Substitutions in a nanobody against a FLYWCH-type domain

The starting design was a 113-residue nanobody that had no reliable placement on its target, a FLYWCH-type domain-containing protein from Glomeromycetes. Every structure here was predicted, and every binding outcome was computed from those structures rather than measured.

Target sequence: MNREVCETVNTTHNKQKIVVRGYLLVKDKNRDESFYWCCEQRDSRNCKGRAVTTLEGQIHILKKFSEHNHAPEASRVDVIQALNNIKELASQTHEKLSQIIHDTAIEMPEDSFYYMPNSQALRKQILHIWLRNLPSQPQNYKK

Starting nanobody: EVQLVESGGGVVQPGGSLRLSCVASRINVFLRMMAWYRQTPGNQRDWLATILSSGKTVYADSVKGRFTVSRDNAKNTVYLQMNSLRPEDTALYYCRDQRRDYWGQGTLVTVSS

This is the structural model for those sequences.
């Protein structure tokens, strides 16, 4: 059986979303071992796209996927994944903020780059994460 | 247009090793969910391994411990290191960008004595 691995992303308000084939879906419900997801544009586009996943370890495996009434948004999803990964790196490392932002920005797909927040906005987001989560934050980042 | 080009396939003895490469153009592999599949005649493509956008890797049971997926952002390349190859690993191997559902053309691996 063909397996398809799906990634989740965490948004600003602890809302978990899943990326399936270039679509973003929001958590609808869990039941037993299954996770049920509905299109994030369900209300705005009356989209009935859905997905069902199960976990193997911490990795979601796609079990069902239904059609959406709109095209996938690969460039917007790229930006959301990049922001999620920047936040994860910032929470796990003491690397300079400028280096984290630079490394992420230069690797972005060309057609996705225009949707990225500017470096000042990204720096603010990363600093907020550090101040909230790391009481022994290195003082060297201020220079 | 996005292109994925696989290479590194060939003929190898059982127990041998090969490293497959997937070079991407017009996208970069950094922060992308990239996967390897293989196909034998008369069958659908079987998933083998995925490198997540975070860098974490996931493997099918049939190849776990023998295959390793990695990426080199500087070369915009995803690799599949295949060790301890068996005759049943003979297949056409594909690289996939799942988000845009792009596939390469495949590279043939033949494991025979």
């Amino acid at each position: 059986m063909n397996r398809e691995v799906c990634e989740t992303v965490n948004t600003t308000h602890n809302k978990q979303k899943i990326v399936v084939r270039g679509y973003l879906l929001v958590k609808d419900k869990n039941r037993d071992e299954s996770f049920y997801w509905c299109c994030e544009q369900r209300d705005s586009r009356n989209c009935k796209g859905r997905a069902v996943t199960t976990l193997e370890g911490q990795i979601h495996i796609l079990k069902k996927f239904s059609e959406h009434n709109h095209a996938p948004e690969a460039s917007r999803v790229d930006v959301i994944q990049a922001l999620n990964n920047i936040k994860e790196l910032a929470s796990q490392t003491h690397e300079k903020l400028s280096q984290i932002i630079h490394d992420t920005a230069i690797e972005m797909p060309e057609d996705s780059f225009y949707y990225m927040p500017n470096s000042q906005a990204l720096r603010k987001q990363i600093l907020h994460i550090w101040l909230r989560n790391l009481p022994s934050q290195p003082q060297n980042y201020k220079k | 247009e996005v292109q994925l080009v696989e290479s590194g396939g060939g003929v190898v003895q059982p127990g041998g090793s090969l490293r497959l490469s997937c070079v991407a153009s017009r996208i970069n592999v950094f922060l992308r969910m990239m996967a390897w599949y293989r196909q034998t005649p008369g069958n659908q493509r079987d998933w083998l391994a995925t490198i997540l956008s975070s860098g974490k890797t996931v493997y099918a049971d049939s190849v776990k411990g023998r295959f390793t997926v990695s990426r080199d952002n500087a070369k915009n390349t995803v690799y599949l290191q295949m060790n301890s190859l068996r005759p049943e690993d003979t297949a056409l191997y594909y690289c996939r960008d799942q988000r845009r559902d792009y596939w390469g053309q495949g590279t043939l691996v033949t494991v025979s004595s």

Numbering is sequential along each chain and follows no antibody scheme. Target residues are labelled as such, and all others are the binder's.

Step 1 put leucine in place of Phe30 in CDR1 and glutamate in place of Arg100 in CDR3, neither of which had assignable contacts. Placed in the starting design, the pair shifted predicted binding favorably, giving a new running best. Leu30 rested against target Glu107, while Glu100 found no lasting partner. Leucine may have fitted better than the aromatic ring, but neither substitution was tested alone.

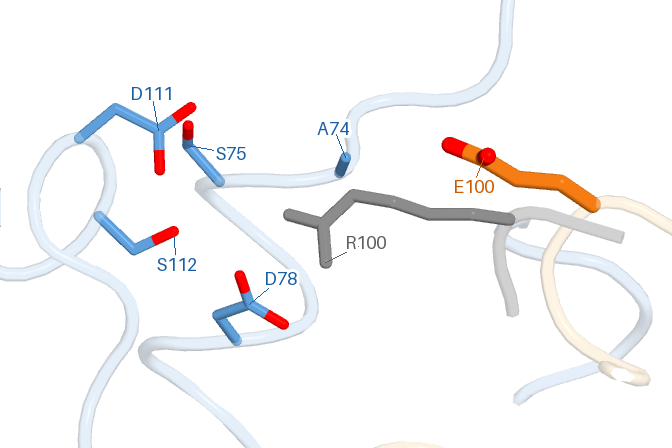
Glutamate (orange) in place of Arg100 (gray), with target Ala74, Ser75 and Asp78 (blue). Throughout, dashed lines are the polar contacts of just the one model drawn; the text counts only contacts that most of the models share.

Step 2 put glycine in place of Ser53, a CDR2 residue that hydrogen-bonded to target Glu7 through side chain and backbone and lay against target Gln81. On evaluation, this badly hurt predicted binding. No reliable pose remained, suggesting that this version of the binder depended on a side chain there.

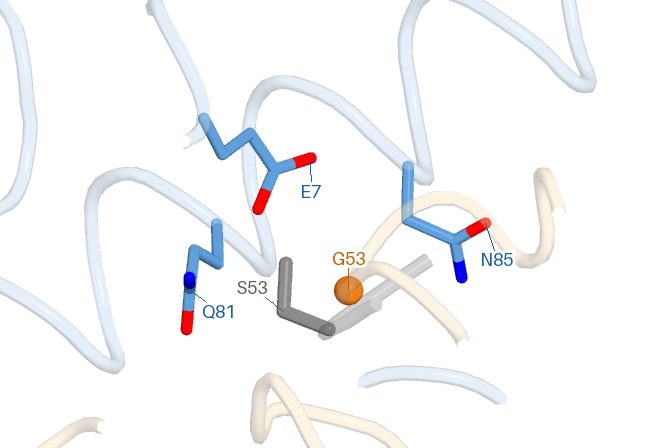
Glycine in place of Ser53, with target Glu7, Gln81 and Asn85.

Step 3 tried lysine in place of Leu52, which grazed target Val5 and Glu7 from CDR2. For this variant, modelled binding deteriorated sharply. The binder lost its defined placement, perhaps because a long, charged side chain suited the surface around target Val5 poorly.

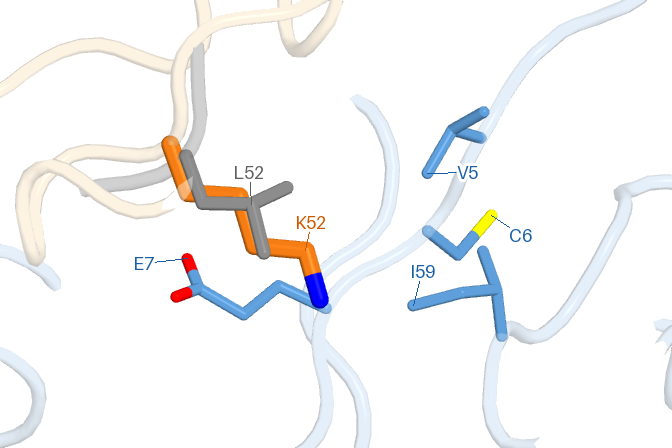
Lysine in place of Leu52, laid onto the earlier pose, with target Val5, Cys6, Glu7 and Ile59.

Step 4 combined leucine in place of Val58 (CDR2) with serine in place of Arg96 (CDR3). Val58 touched target Ile59, and Arg96 formed a salt bridge with target Glu4 despite lying near target Arg21. The binder was now predicted to bind less readily. The pose shifted, Leu58 met target Val5, and framework Trp47 lost it. Ser96 had no steady partner, so the missing bridge was a plausible cause.

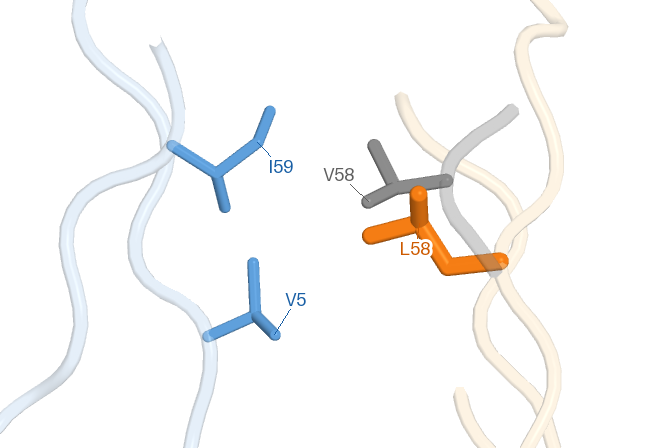
Leucine in place of Val58, with target Val5 and Ile59.

Step 5 put asparagine in place of Leu31, which touched target Met108 from CDR1, and phenylalanine in place of Ser53, the partner of target Glu7 and Gln81. In the running best, these left predicted binding about where it was and were not kept. Asn31 hydrogen-bonded to the backbone of target Glu107. Phe53 retained the backbone bond to target Glu7 and reached target Val19 and Val77, but Arg99 lost target Val77 and Gln81. Gains and losses may have cancelled.

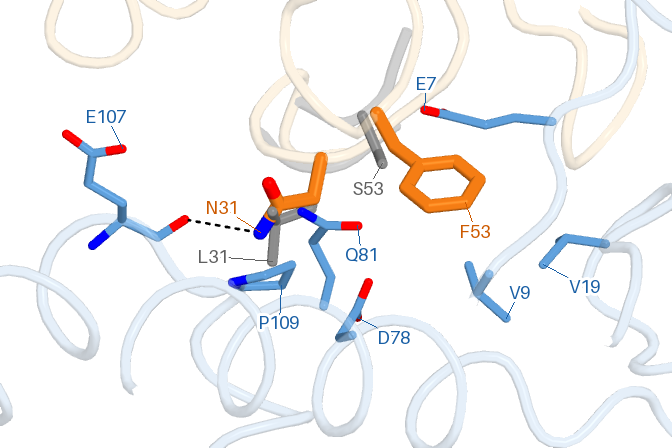
Phenylalanine in place of Ser53 and asparagine in place of Leu31, with target Glu7, Val19, Gln81 and Glu107.

Step 6 put leucine in place of Thr50, which brushed target Val5 from CDR2, and histidine in place of Arg96, the partner of target Glu4. Evaluated together, they hurt predicted binding. Leu50 settled against target Val5, but His96 held nothing, and in the shifted pose Leu30 left target Glu107. Histidine, shorter and mostly neutral, probably could not replace the salt bridge.

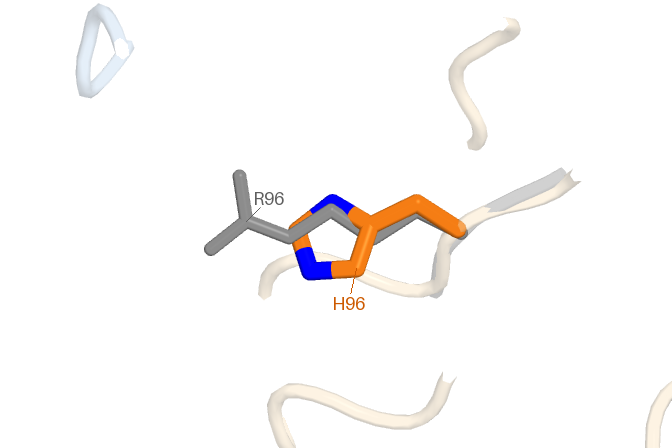
Histidine in place of Arg96, with the old binder laid onto the new pose and no target residue near enough to draw.

Step 7 put isoleucine in place of Asn28 (CDR1), which skimmed target Pro109, and phenylalanine in place of Leu30, which lay against target Glu107. For this variant, computed binding deteriorated greatly. As in the starting design, which also carried Phe30, no dependable pose emerged. That cast suspicion on the ring without clearing Ile28.

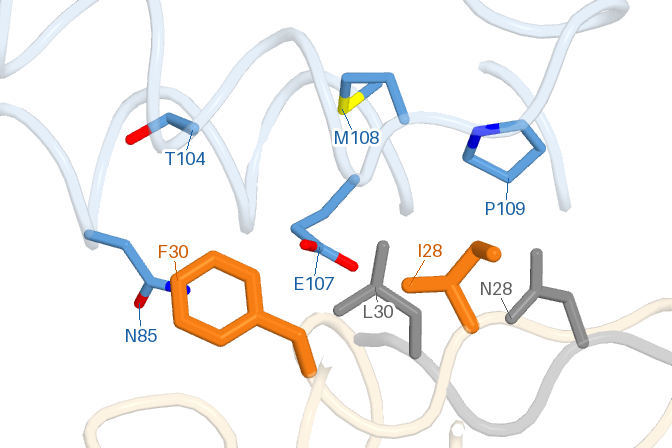
Isoleucine in place of Asn28 and phenylalanine in place of Leu30, with target Glu107, Met108 and Pro109.

Step 8 put threonine in place of Ser53 and isoleucine in place of Arg96, the respective partners of target Glu7 and Glu4. The binder was now expected to bind far less readily. Its placement became uncertain. Isoleucine cannot form a salt bridge, and threonine's extra methyl may have crowded CDR2.

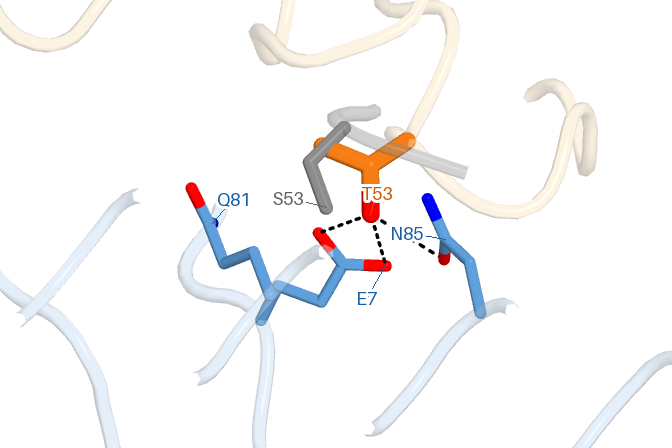
Threonine in place of Ser53, with target Glu7, Gln81 and Asn85.

Step 9 tried glycine in place of Ser54, which lightly touched target Glu7, Asn85 and Glu88 from CDR2. In the running best, it left modelled binding essentially unchanged and was set aside. Gly54 still brushed target Glu7 and Asn85, so the hydroxyl apparently contributed little at this stage.

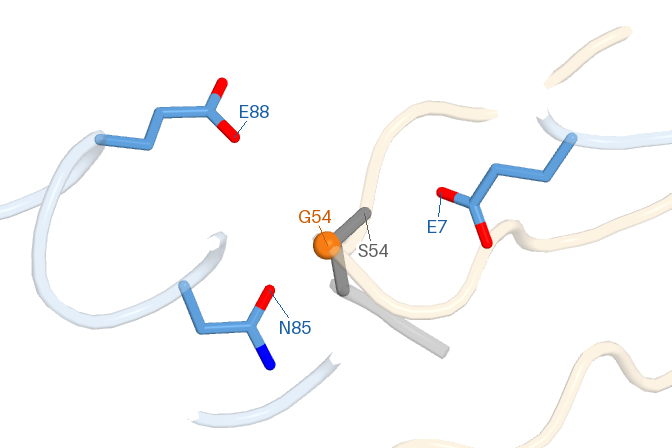
Glycine in place of Ser54, with target Glu7, Asn85 and Glu88.

Step 10 put tryptophan in place of Leu31, which contacted target Met108, and alanine in place of Leu52, which grazed target Val5 and Glu7. On evaluation, the pair severely hurt predicted binding. No trustworthy pose remained to show whether added bulk or lost hydrophobic surface was responsible.

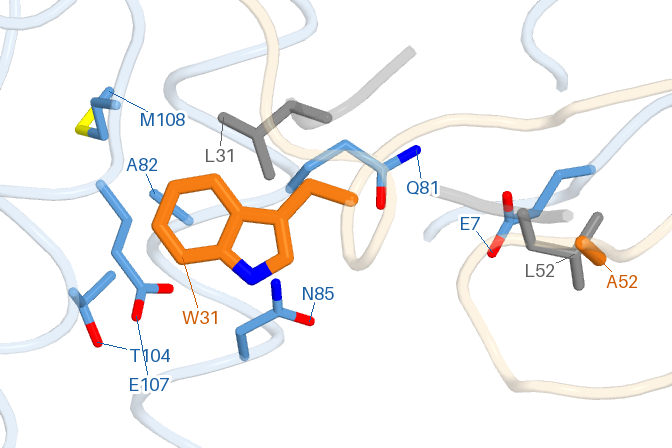
Tryptophan in place of Leu31 and alanine in place of Leu52, with target Glu7, Gln81 and Met108.

Step 11 put arginine in place of Lys56 (CDR2) and histidine in place of Arg96, which formed salt bridges with target Glu88 and Glu4, respectively. For this variant, predicted binding deteriorated. Arg56 only skimmed target Gln58 and Ile59, His96 had no stable contact, and Gln98 lost its hydrogen bond to the backbone of target Val5. The loss of charge pairing was the likely cost.

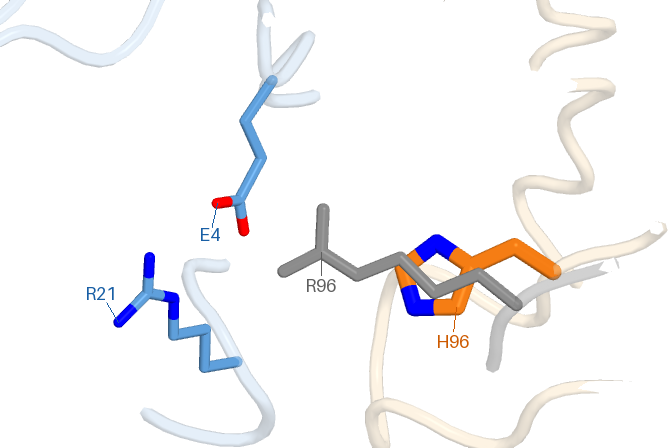
Histidine in place of Arg96, with target Glu4 and Arg21.

Step 12 put histidine in place of Arg32, a CDR1 residue with no consistent target contact. The binder was now predicted to bind more readily and became the running best. His32 also lacked a partner, but Leu31 moved from target Met108 to target Asp78, Leu52 met target Glu7, and Trp103 met target Asn2, while Arg99 released target Gly22. The benefit seemed indirect.

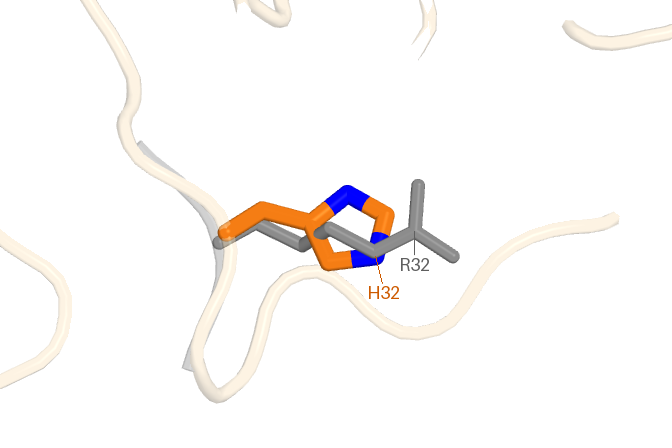
Histidine in place of Arg32, with no target residue near enough to draw.

Step 13 tried serine in place of Arg99 (CDR3), which lay against target Val77, formed a salt bridge with target Asp78 and hydrogen-bonded to target Gln81. Placed in the running best, it shifted computed binding unfavorably. Ser99 bonded to target Gln81 and, backbone to backbone, to target Gly22, while His32 bonded to target Asp78. These evidently did not make up for arginine's reach and charge.

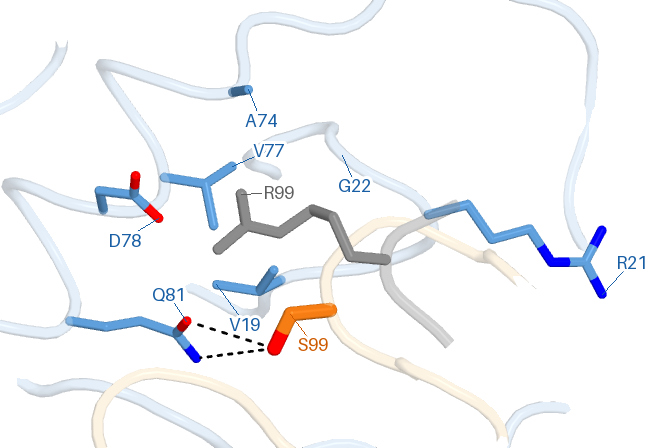
Serine in place of Arg99, with target Gly22, Val77, Asp78 and Gln81.

Step 14 put asparagine in place of Met33 (CDR1), which covered target Val5, Cys6 and Glu7, and glycine in place of Ser53, still engaged with target Glu7 and Gln81. Evaluated together, they helped predicted binding and were carried forward. Asn33 made only light contact, the Gly53 backbone bonded to target Asn85, Ser54 bonded to target Glu7, and Leu52 settled against target Val5. Since glycine had fared badly in step 2, the smaller residue 33, or the earlier His32, may have let CDR2 reseat.

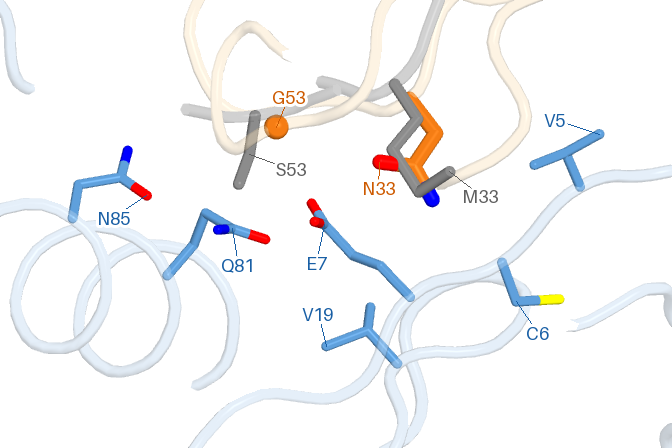
Glycine in place of Ser53 and asparagine in place of Met33, with target Val5, Cys6, Glu7 and Asn85.

Step 15 put serine in place of Gly53 and glycine in place of Ser54, which hydrogen-bonded to target Asn85 and Glu7, respectively. For this variant, modelled binding deteriorated steeply. Ser53 bonded to target Glu7, Gln81 and Asn85, but Leu52 lost target Val5 and framework Asn73 lost its bond to target Glu107. The contacts did not readily explain so large a drop.

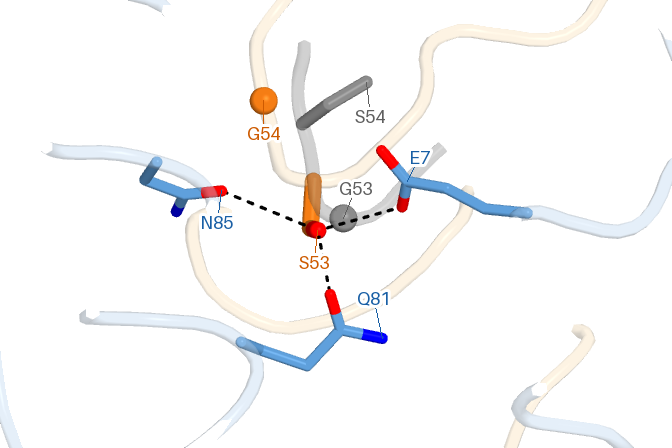
Serine in place of Gly53 and glycine in place of Ser54, with target Glu7, Gln81 and Asn85.

Step 16 put isoleucine in place of both Val58, which touched target Val5 and Ile59, and Arg96, still paired with target Glu4. The binder was now expected to bind much less readily. The pose moved, Ile58 lay against target Glu56 and Ile59, and Ile96 had no steady partner. The lost salt bridge was again a plausible contributor.

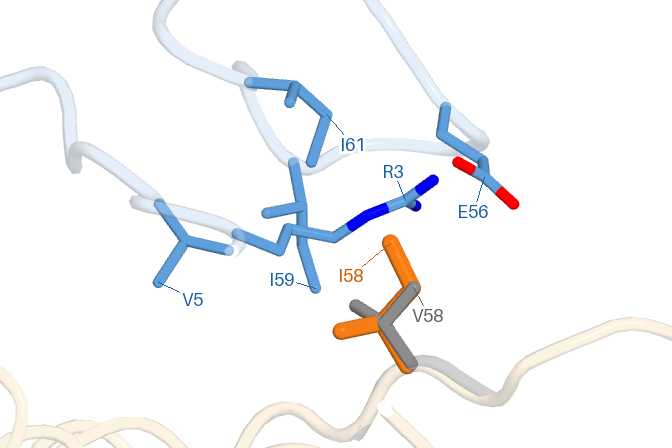
Isoleucine in place of Val58, with the old binder laid onto the new pose beside target Val5, Glu56 and Ile59.

Step 17 tried glutamate in place of Arg99, which by then touched target Gly22, Ala74 and Val77 and paired with target Asp78. In the running best, it shifted predicted binding very unfavorably. Glu99 held only target Gly22, and hydrogen bonds from Asn28, Gly53 and Ser54 were lost. Repulsion from target Asp78 would explain why this cost more than serine had.

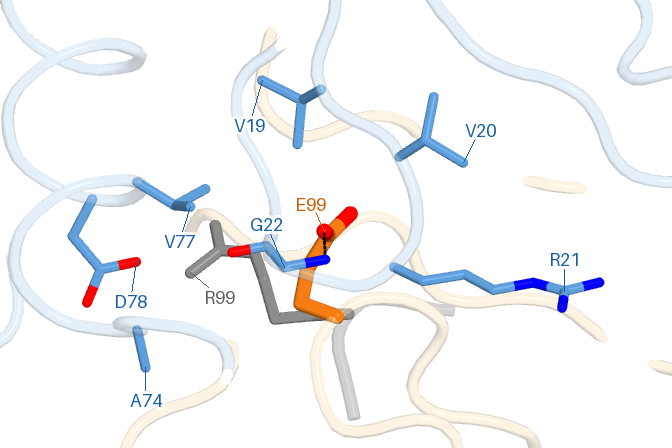
Glutamate in place of Arg99, with target Gly22, Ala74, Val77 and Asp78.

The overall best was the design from step 14, carrying Leu30, His32, Asn33, Gly53 and Glu100. Its interface was modelled with confidence, and its predicted binding was far better than the starting design's.

Final nanobody: EVQLVESGGGVVQPGGSLRLSCVASRINVLLHNMAWYRQTPGNQRDWLATILGSGKTVYADSVKGRFTVSRDNAKNTVYLQMNSLRPEDTALYYCRDQREDYWGQGTLVTVSS

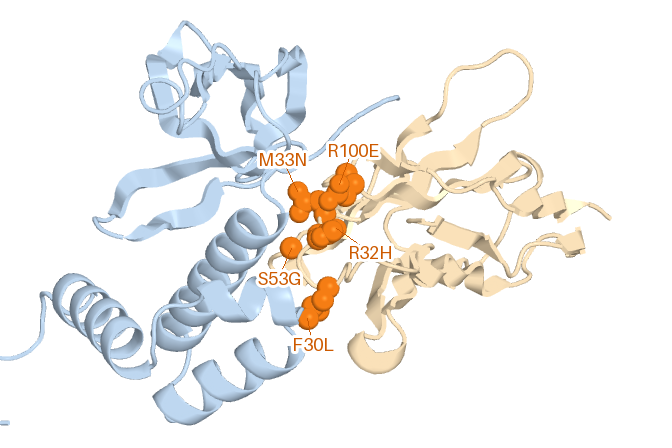
The final complex, with the target pale blue, the binder pale orange and side chains that differ from the start as orange spheres.

The predictions favored CDR3 arginines facing the target's acids: Arg99 at target Asp78 and Arg96 at target Glu4. Single substitutions supported Arg99. Every variant lacking Arg96 also fared worse, though each carried a second change. Near the target's N-terminus, the favored design gathered Trp47, Thr50, Leu52 and Val58 around hydrophobic target Val5, while Tyr37, Asp46 and Gln98 hydrogen-bonded to the target backbone.

The predictions also favored leucines at 30 and 31, against target Glu107 and target Asp78 and Gln81, respectively, and histidine over arginine at 32. Alongside Asn33, they preferred glycine at 53 and a serine at 54 to hydrogen-bond with target Glu7. They argued against an acid at 99, lysine at 52 and, less certainly, aromatic bulk at 30 or 31.